Shaping a nanobody against a diguanylate cyclase from Paludibacterium denitrificans

A lysine sits near the end of a helix in the diguanylate cyclase of Paludibacterium denitrificans, shortly before the chain turns through a loop and enters a strand. Like any lysine, it offers a partner both a positive charge and a stretch of hydrocarbon. This protein is the target, and the sequence used may represent just one domain of it. The binder is a nanobody of 125 residues, with three variable loops called CDR1, CDR2 and CDR3. None of the binders described here has been made or tested, so every structure and every effect on binding is a prediction.

Target sequence: MCNKAHLLFIDLDGFKPINDQLGHEAGDQALIEVARRLKCTVGKNDFIGRLGGDEFVVILTQTTDHEDALSMARTLISAISIPMHILSAKIPRTLGASIGIVAISPGARNSNHDTDRSRSRNVSSETLG

Starting nanobody: QVQLVESGGGVVQPGRSLRLSCAASGSISIPRIVGWYRQAPGKQRELVASIRVLVDLKNYADSVKGRFTISRDNSKNTMYLQMNSLKPEDTAVYYCYAEYDNDPNLFHPNTDDYWGQGTQVTVSS

A model of the two together, with the target as the first chain:
């Protein structure tokens, strides 16, 4: 029972300096904390994945319109931007995020192979950050 | 296991106020969402107010906006519902609710939901 799905591509701002200044263990801690915050923020039926490095993906399955997806994206940025305590740092570190939003029409084409590339995905995109 | 205990319900006249409390015990983790639901006789349980805890984002049902305020005391693991300008339509059993993510190995939330036993609020002359 889902009107739309939205795919959020999340790219962390300020992650490389943590690795460079505080080492890879600190960077790993930051990524673990970001993942925790994403899980604490999305809905029960949403999905979170890591693409690698400082990139995450979220699949929103219960959004009714584009404004729902924008609201969640803003909430995710707020969660990521809360200062975090990292083992080797004397003061809390702050990350930001840039989020690309892509609307997906689940079930629009469930059996056709059709290669109409101009319209085959029913995709729209927006960047927030 | 997490146990939620409500208090503060009662019988009041229209226009008066009540404050409900919900104390949580048995968990050292921070909940994802806490909130209050209510159920009047013969009706479905409905959301009254909630907090998305990490970001302190509060939501209210339209029927209670401007009259009810949800809050949480992190140090006591207790949440509150301040109910002002009570109406007969607010008569219901009020339940506190908490939702915890308890599977660190998943890429999506896998949650345990906890409910209190309910406290009766009756608004009548």
């Amino acid at each position: 029972m889902c009107n739309k799905a939205h795919l959020l591509f999340i790219d962390l701002d300020g992650f490389k300096p943590i690795n460079d200044q505080l080492g890879h263990e600190a960077g790993d801690q930051a990524l673990i904390e970001v993942a925790r915050r994403l899980k604490c923020t999305v809905g029960k039926n949403d999905f979170i994945g890591r693409l690698g490095g400082d990139e995450f993906v979220v699949i929103l399955t219960q959004t009714t319109d584009h404004e729902d997806a924008l609201s969640m994206a803003r909430t995710l940025i707020s969660a990521i931007s809360i200062p975090m305590h990292i083992l080797s740092a004397k003061i809390p570190r702050t990350l930001g995020a840039s989020i690309g939003i892509v609307a997906i029409s689940p079930g629009a084409r469930n059996s056709n192979h059709d290669t109409d590339r101009s319209r085959s995905r029913n995709v729209s995109s927006e960047t927030l950050g | 296991q997490v146990q939620l205990v409500e208090s503060g319900g009662g019988v009041v006249q229209p226009g008066r106020s009540l404050r409900l409390s919900c104390a949580a015990s048995g968990s050292i983790s921070i909940p994802r969402i806490v909130g209050w639901y209510r159920q009047a006789p013969g009706k479905q349980r409905e959301l009254v107010a909630s907090i998305r805890v990490l970001v302190d984002l509060k939501n209210y049902a339209d029927s209670v906006k401007g009259r009810f305020t949800i809050s949480r005391d992190n140090s006591k693991n207790t949440m509150y519902l301040q109910m002002n300008s009570l109406k007969p339509e607010d008569t219901a059993v009020y339940y506190c609710y908490a939702e915890y993510d308890n599977d660190p190995n998943l890429f999506h939330p896998n949650t345990d939901d906890y409910w209190g036993q309910g406290t009766q609020v009756t608004v009548s002359s």

Residues are numbered sequentially along each chain, with no antibody numbering scheme, and the lysine is the target's K39. Each trial mutates the best design so far, initially the starting nanobody, which cannot be placed on the target with confidence.

In the first trial, V55I+Y97F+E99K+D113S is predicted to yield a looser binder of the target. The mutations enlarge a hydrophobic side chain in CDR2 and, in CDR3, remove a hydroxyl, reverse one negative charge and delete another. Neither design has a reliable placement, so no contact explains the loss, and the starting nanobody is retained.

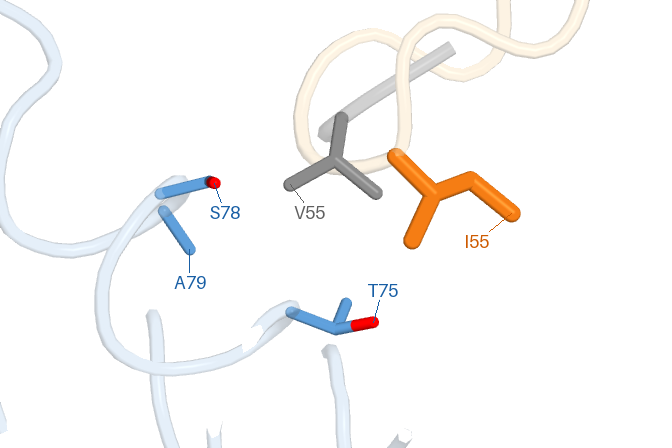
V55I is shown near target T75, S78 and A79, with the old side chain gray, the new one orange and the target's residues blue. Each close-up shows one of several predicted models, with close polar atoms joined by dashes; the discussion ignores those that don't recur across predictions.

L57F weakens predicted binding and is discarded. An aromatic ring replaces a branched aliphatic side chain in CDR2. The extra bulk brings no benefit here, but with the binding mode uncertain before and after, the cause is unknown.

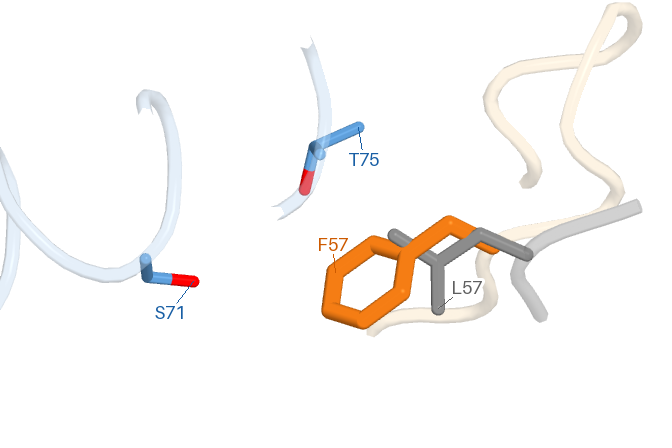
L57F is shown with target S71 and T75.

According to the prediction, V55T+L57H+E99D makes the binder worse at holding the target. Two hydrophobic CDR2 residues become more polar, while an acid in CDR3 is shortened. Losing nonpolar surface could be costly, although there are no trustworthy contacts to support that inference. The set is dropped.

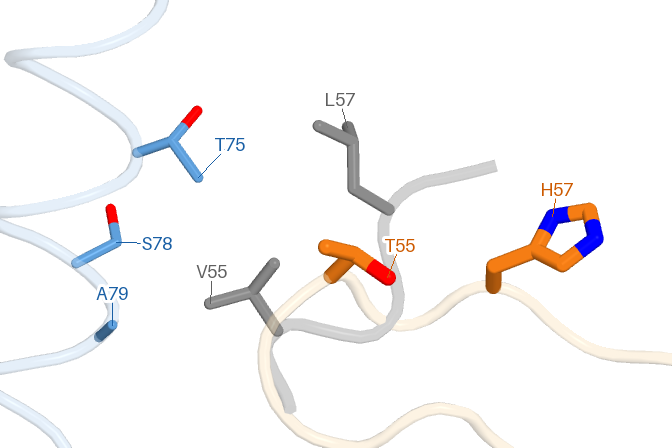
V55T and L57H are shown with target T75, S78 and A79.

H108K yields a binder whose expected affinity is about equal to that of the best design so far. The CDR3 histidine has no dependable position on the target, whereas the lysine is modelled against the target's F47, as its long aliphatic stem would allow. The contact brings no clear advantage, and the histidine stays.

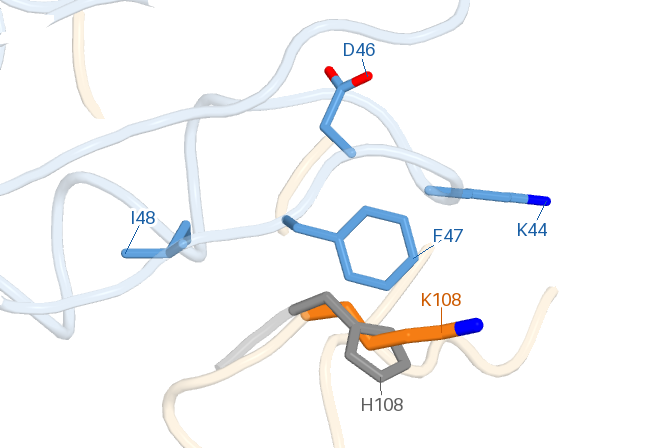
H108K is shown with target K44, D46, F47 and I48.

D113A weakens computed binding and is not kept. It trims a CDR3 aspartate to a methyl group. Since this is the only mutation, the aspartate appears to contribute something, perhaps its charge, but neither model is reliable enough to identify a partner.

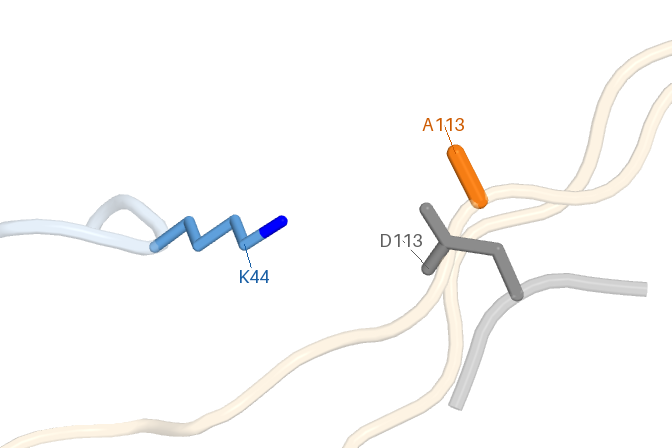
D113A is shown with target K44.

R52L+L54Y+E99D+P109E leaves the binder less able to hold the target, according to the prediction. CDR2 loses a positive charge and gains an aromatic ring, while CDR3 has one acid shortened and another put in place of a rigid proline. The complex remains poorly defined, so the loss cannot be traced to any of them, and all are discarded.

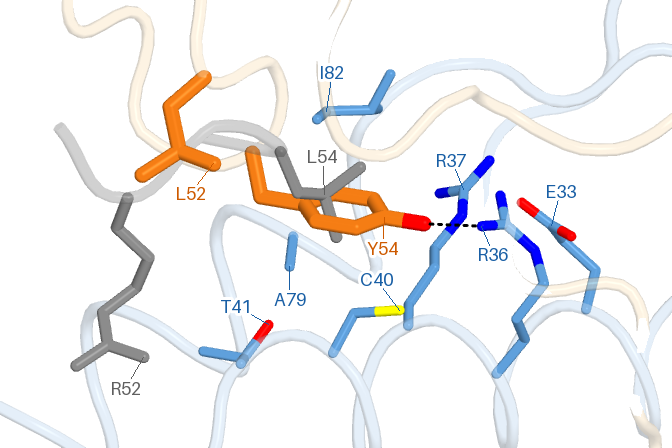
L54Y and R52L are shown with target residues including R36, R37, C40, T41 and I82.

With E99T, the nanobody is predicted to be a looser binder. A small, neutral, branched residue replaces the glutamate in CDR3. The glutamate is thus preferred in this background and is retained, although no credible interface emerges to show why.

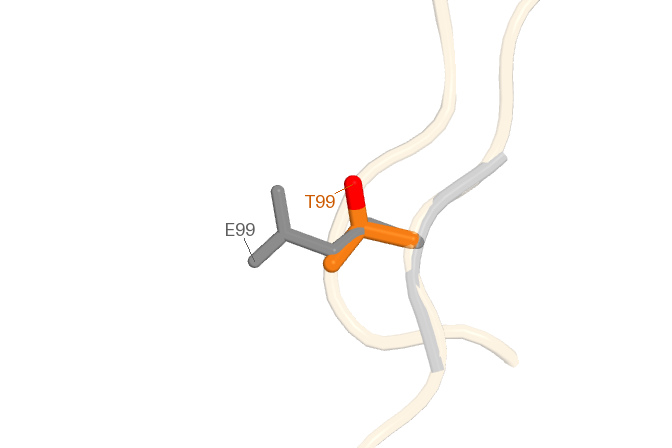
E99T is shown with the old binder laid onto the new pose, and no target residue is near enough to be drawn.

L54M+E99M+L106T+D113I weakens modelled binding. CDR2 receives a more flexible hydrophobic residue, and CDR3 exchanges two acids for nonpolar residues and a leucine for threonine. The result agrees with the single mutations at positions 99 and 113, but the placement is again too uncertain for a structural explanation. The starting nanobody still stands.

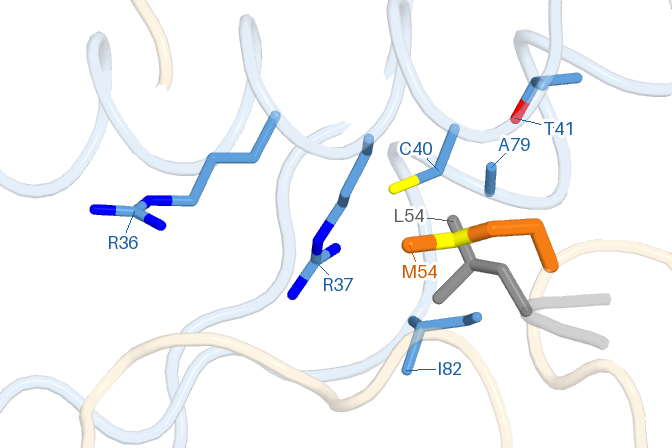
L54M is shown with target R36, R37, C40, T41, A79 and I82.

According to the prediction, T111V makes the binder better at holding the target, and it is carried forward. Valine has nearly the shape of threonine, with a methyl in place of the hydroxyl. The nanobody now adopts a credible position, in which this CDR3 residue rests on the target's loop residue K44. A wholly nonpolar side chain plausibly suits the hydrocarbon part of that lysine.

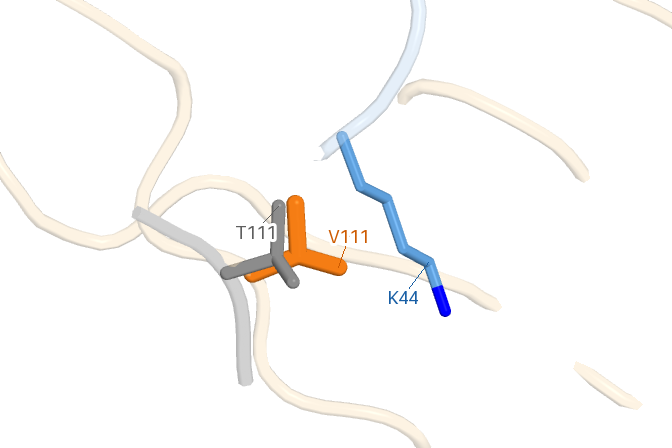
T111V is shown with target K44.

D103S, applied to this design, is expected to yield a tighter binder and is kept. Both the old and the new CDR3 residue hydrogen-bond to the target's K39 through their backbone, so that bond does not need the acid. The new contact lies elsewhere, as binder P109 comes to lie against K39. The smaller, neutral serine may let the loop settle more closely around the lysine.

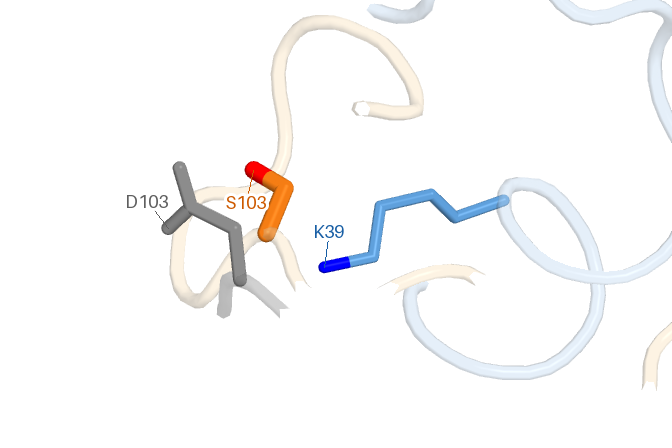
D103S is shown with target K39.

F107L+H108I+P109I+D112E improves predicted binding, and all of these CDR3 mutations are adopted. Binder F107 has a backbone-to-backbone hydrogen bond with the target's strand residue I48, whereas L107 lies against the neighbouring G49. Position 108 gives up packing on target F47 and hydrogen-bonds to K39 through its backbone. Position 109 moves from target K39, V42 and K44 to I48, and neither acid at 112 makes a lasting contact.

Elsewhere, binder L106 gains contact with target I32, while binder R32 loses a hydrogen bond to the backbone of target C40 and binder D101 stops packing on K39. The loop seems to rearrange so that aliphatic side chains meet hydrophobic parts of the helix and strand, but no single mutation can be credited.

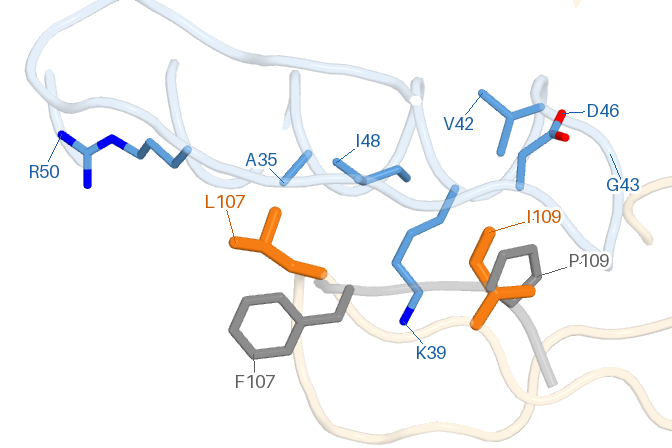
P109I and F107L are shown with target residues including A35, K39, I48 and R50.

Y97F+D101N makes the binder far worse at holding the target in the prediction, and is rejected. In CDR3, Y97 only grazes the target's K44, and F97 has no persistent contact. D101 forms a salt bridge with target K39, which the similarly sized but neutral asparagine hardly reaches. Binder I108 also loses its backbone bond to K39, while I109 picks up target V42 and K44. The missing charge is the likeliest cause, although the lost tyrosine hydroxyl may contribute.

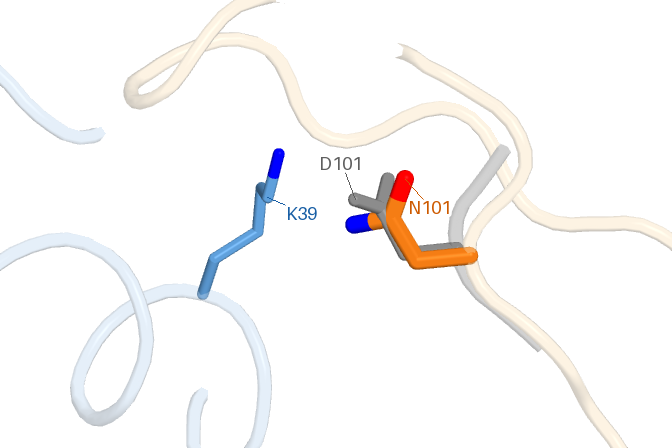
D101N is shown with target K39.

R52S+N105D+L106I+L107M is computed to yield a looser binder and is set aside. In CDR3, position 105 keeps its backbone bond to the target's K39, position 106 adds target A35 to its contact with I32, and M107 spreads from target G49 onto I48, R50 and F56. In CDR2, however, R52 both packs on target T41 and hydrogen-bonds to its backbone, and the short serine does neither. Binder L54 also leaves target C40. These CDR2 losses probably outweigh the broader CDR3 packing.

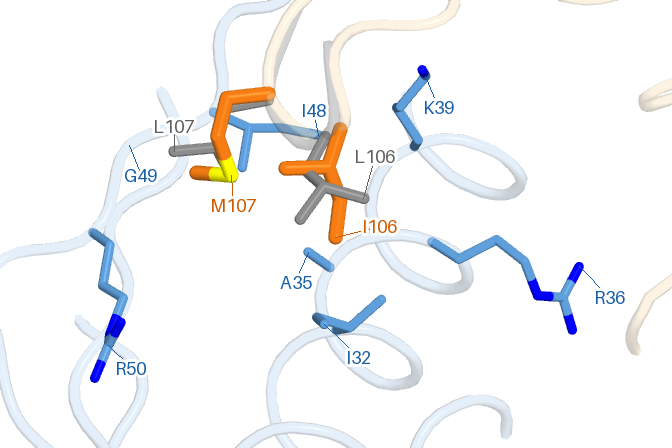
L107M and L106I are shown with target residues including I32, A35, I48, G49 and R50.

D101T+V111M greatly weakens predicted binding and is discarded. These CDR3 mutations remove the acid paired with the target's K39 and lengthen the compact residue lying on K44, and the nanobody no longer has a well-defined position. Either could be responsible, but both neutral replacements of D101 have now accompanied a large loss, which suggests that its charge matters.

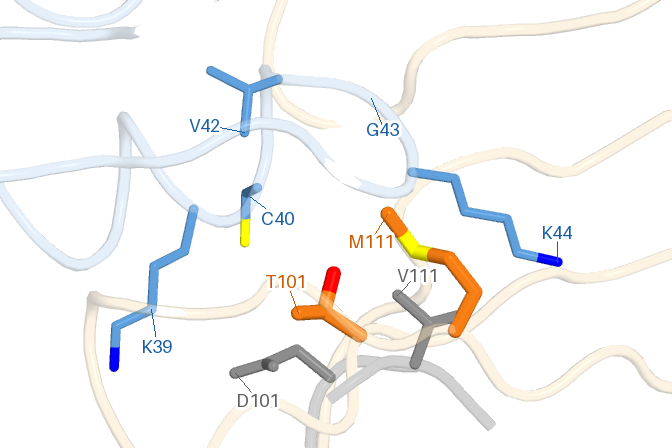
V111M and D101T are shown with target K39, C40, V42, G43 and K44.

The prediction has P31L+L106P making the binder better at holding the target, and both mutations are retained. Binder position 31, in CDR1, makes no sustained contact with either side chain. In CDR3, the contact at 106 shifts along the target helix from I32 to A35. Binder I30 gains packing on target R36 and C40, D101 again packs on K39, and L107 leaves target G49. Removing a proline from one loop and adding one to another alters their backbone freedom, which may help CDR1 approach the helix.

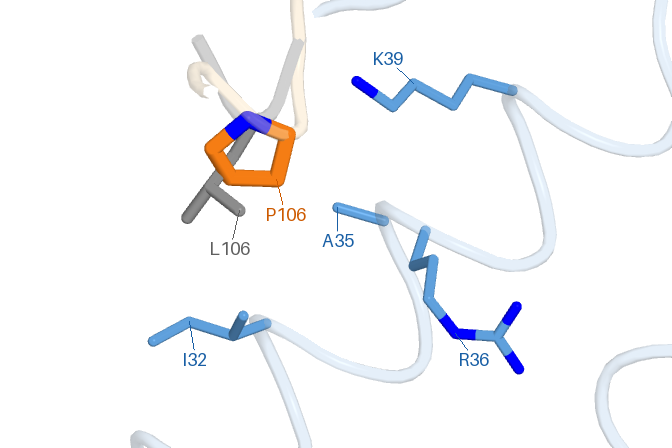
L106P is shown with target I32, A35, R36 and K39.

S29G+I33L+P106W is predicted to yield a tighter binder and is carried forward. Binder positions 29 and 33, in CDR1, have no stable target contact before or after. In CDR3, the proline touches only target A35, while the tryptophan reaches L31, I32 and A35 on the target helix and R50 and F56 on the strands. Binder I30 and R32 stop packing on target C40, and binder L54 leaves target A79. A broad ring spanning this largely hydrophobic patch is the most plausible source of the gain, though it is not tried alone.

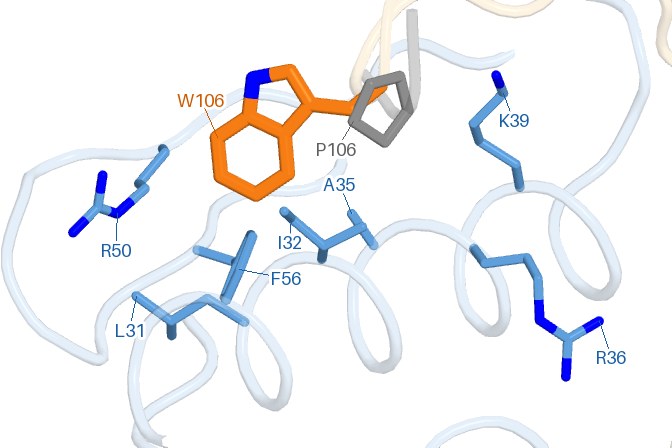
P106W is shown with target residues including L31, I32, A35, R50 and F56.

R52K+E99A+I109Y sharply weakens computed binding and is rejected. Beforehand, R52 in CDR2 hydrogen-bonds to the backbone of target C40 and T41, while in CDR3 E99 just brushes target K44 and I109 packs on K39 and I48. Afterwards, the complex cannot be modelled with confidence. Lysine keeps the charge of arginine but lacks its spread of hydrogen-bond donors, tyrosine may be too bulky, and alanine removes an acid. Any of these could account for the loss.

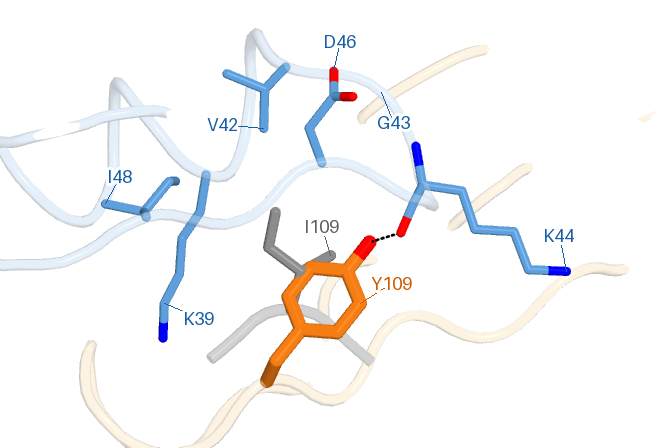
I109Y is shown with target K39, V42, G43, K44, D46 and I48.

The best design overall combines S29G+P31L+I33L+D103S+L106W+F107L+H108I+P109I+T111V+D112E. It is predicted to bind far better than the starting nanobody, and its modelled interface is confident.

Final nanobody: QVQLVESGGGVVQPGRSLRLSCAASGSIGILRLVGWYRQAPGKQRELVASIRVLVDLKNYADSVKGRFTISRDNSKNTMYLQMNSLKPEDTAVYYCYAEYDNSPNWLIINVEDYWGQGTQVTVSS

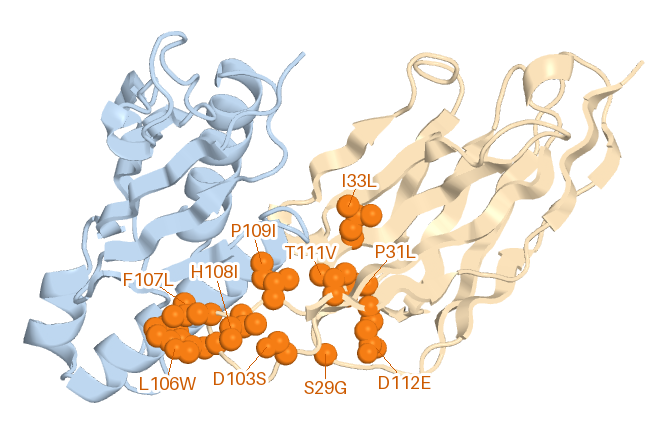
The whole final complex is shown with the target pale blue, the binder pale orange and the side chains that differ from the start as orange spheres.

The predictions favor a binder whose CDR3 surrounds the target's K39, with an aspartate at 101 for the salt bridge, backbone hydrogen bonds from positions 103, 105 and 108, and serine in preference to aspartate at 103. Beside this polar centre they favor nonpolar packing, with tryptophan at 106 across the helix and strands, leucine at 107 on target F56, and isoleucine at 109 on target K39 and I48. The target's K44 is met by a compact valine at 111 and a salt bridge from binder D113.

The other loops complete the modelled interface. Binder R32 hydrogen-bonds to the backbone of target K39 and V42, and binder R52 to that of C40 and T41. Aliphatic residues supply the packing, with binder I30 on target R36, L54 on R37, C40 and I82, and V55 on A79.

The predictions argue against neutralizing binder D101 or replacing R52, although that evidence comes entirely from combined mutations. In the starting nanobody, they also disfavor phenylalanine at 57 and removal of the acids at 99 and 113. Added packing appears most useful when the charge pairs and backbone hydrogen bonds around the target's K39 remain intact.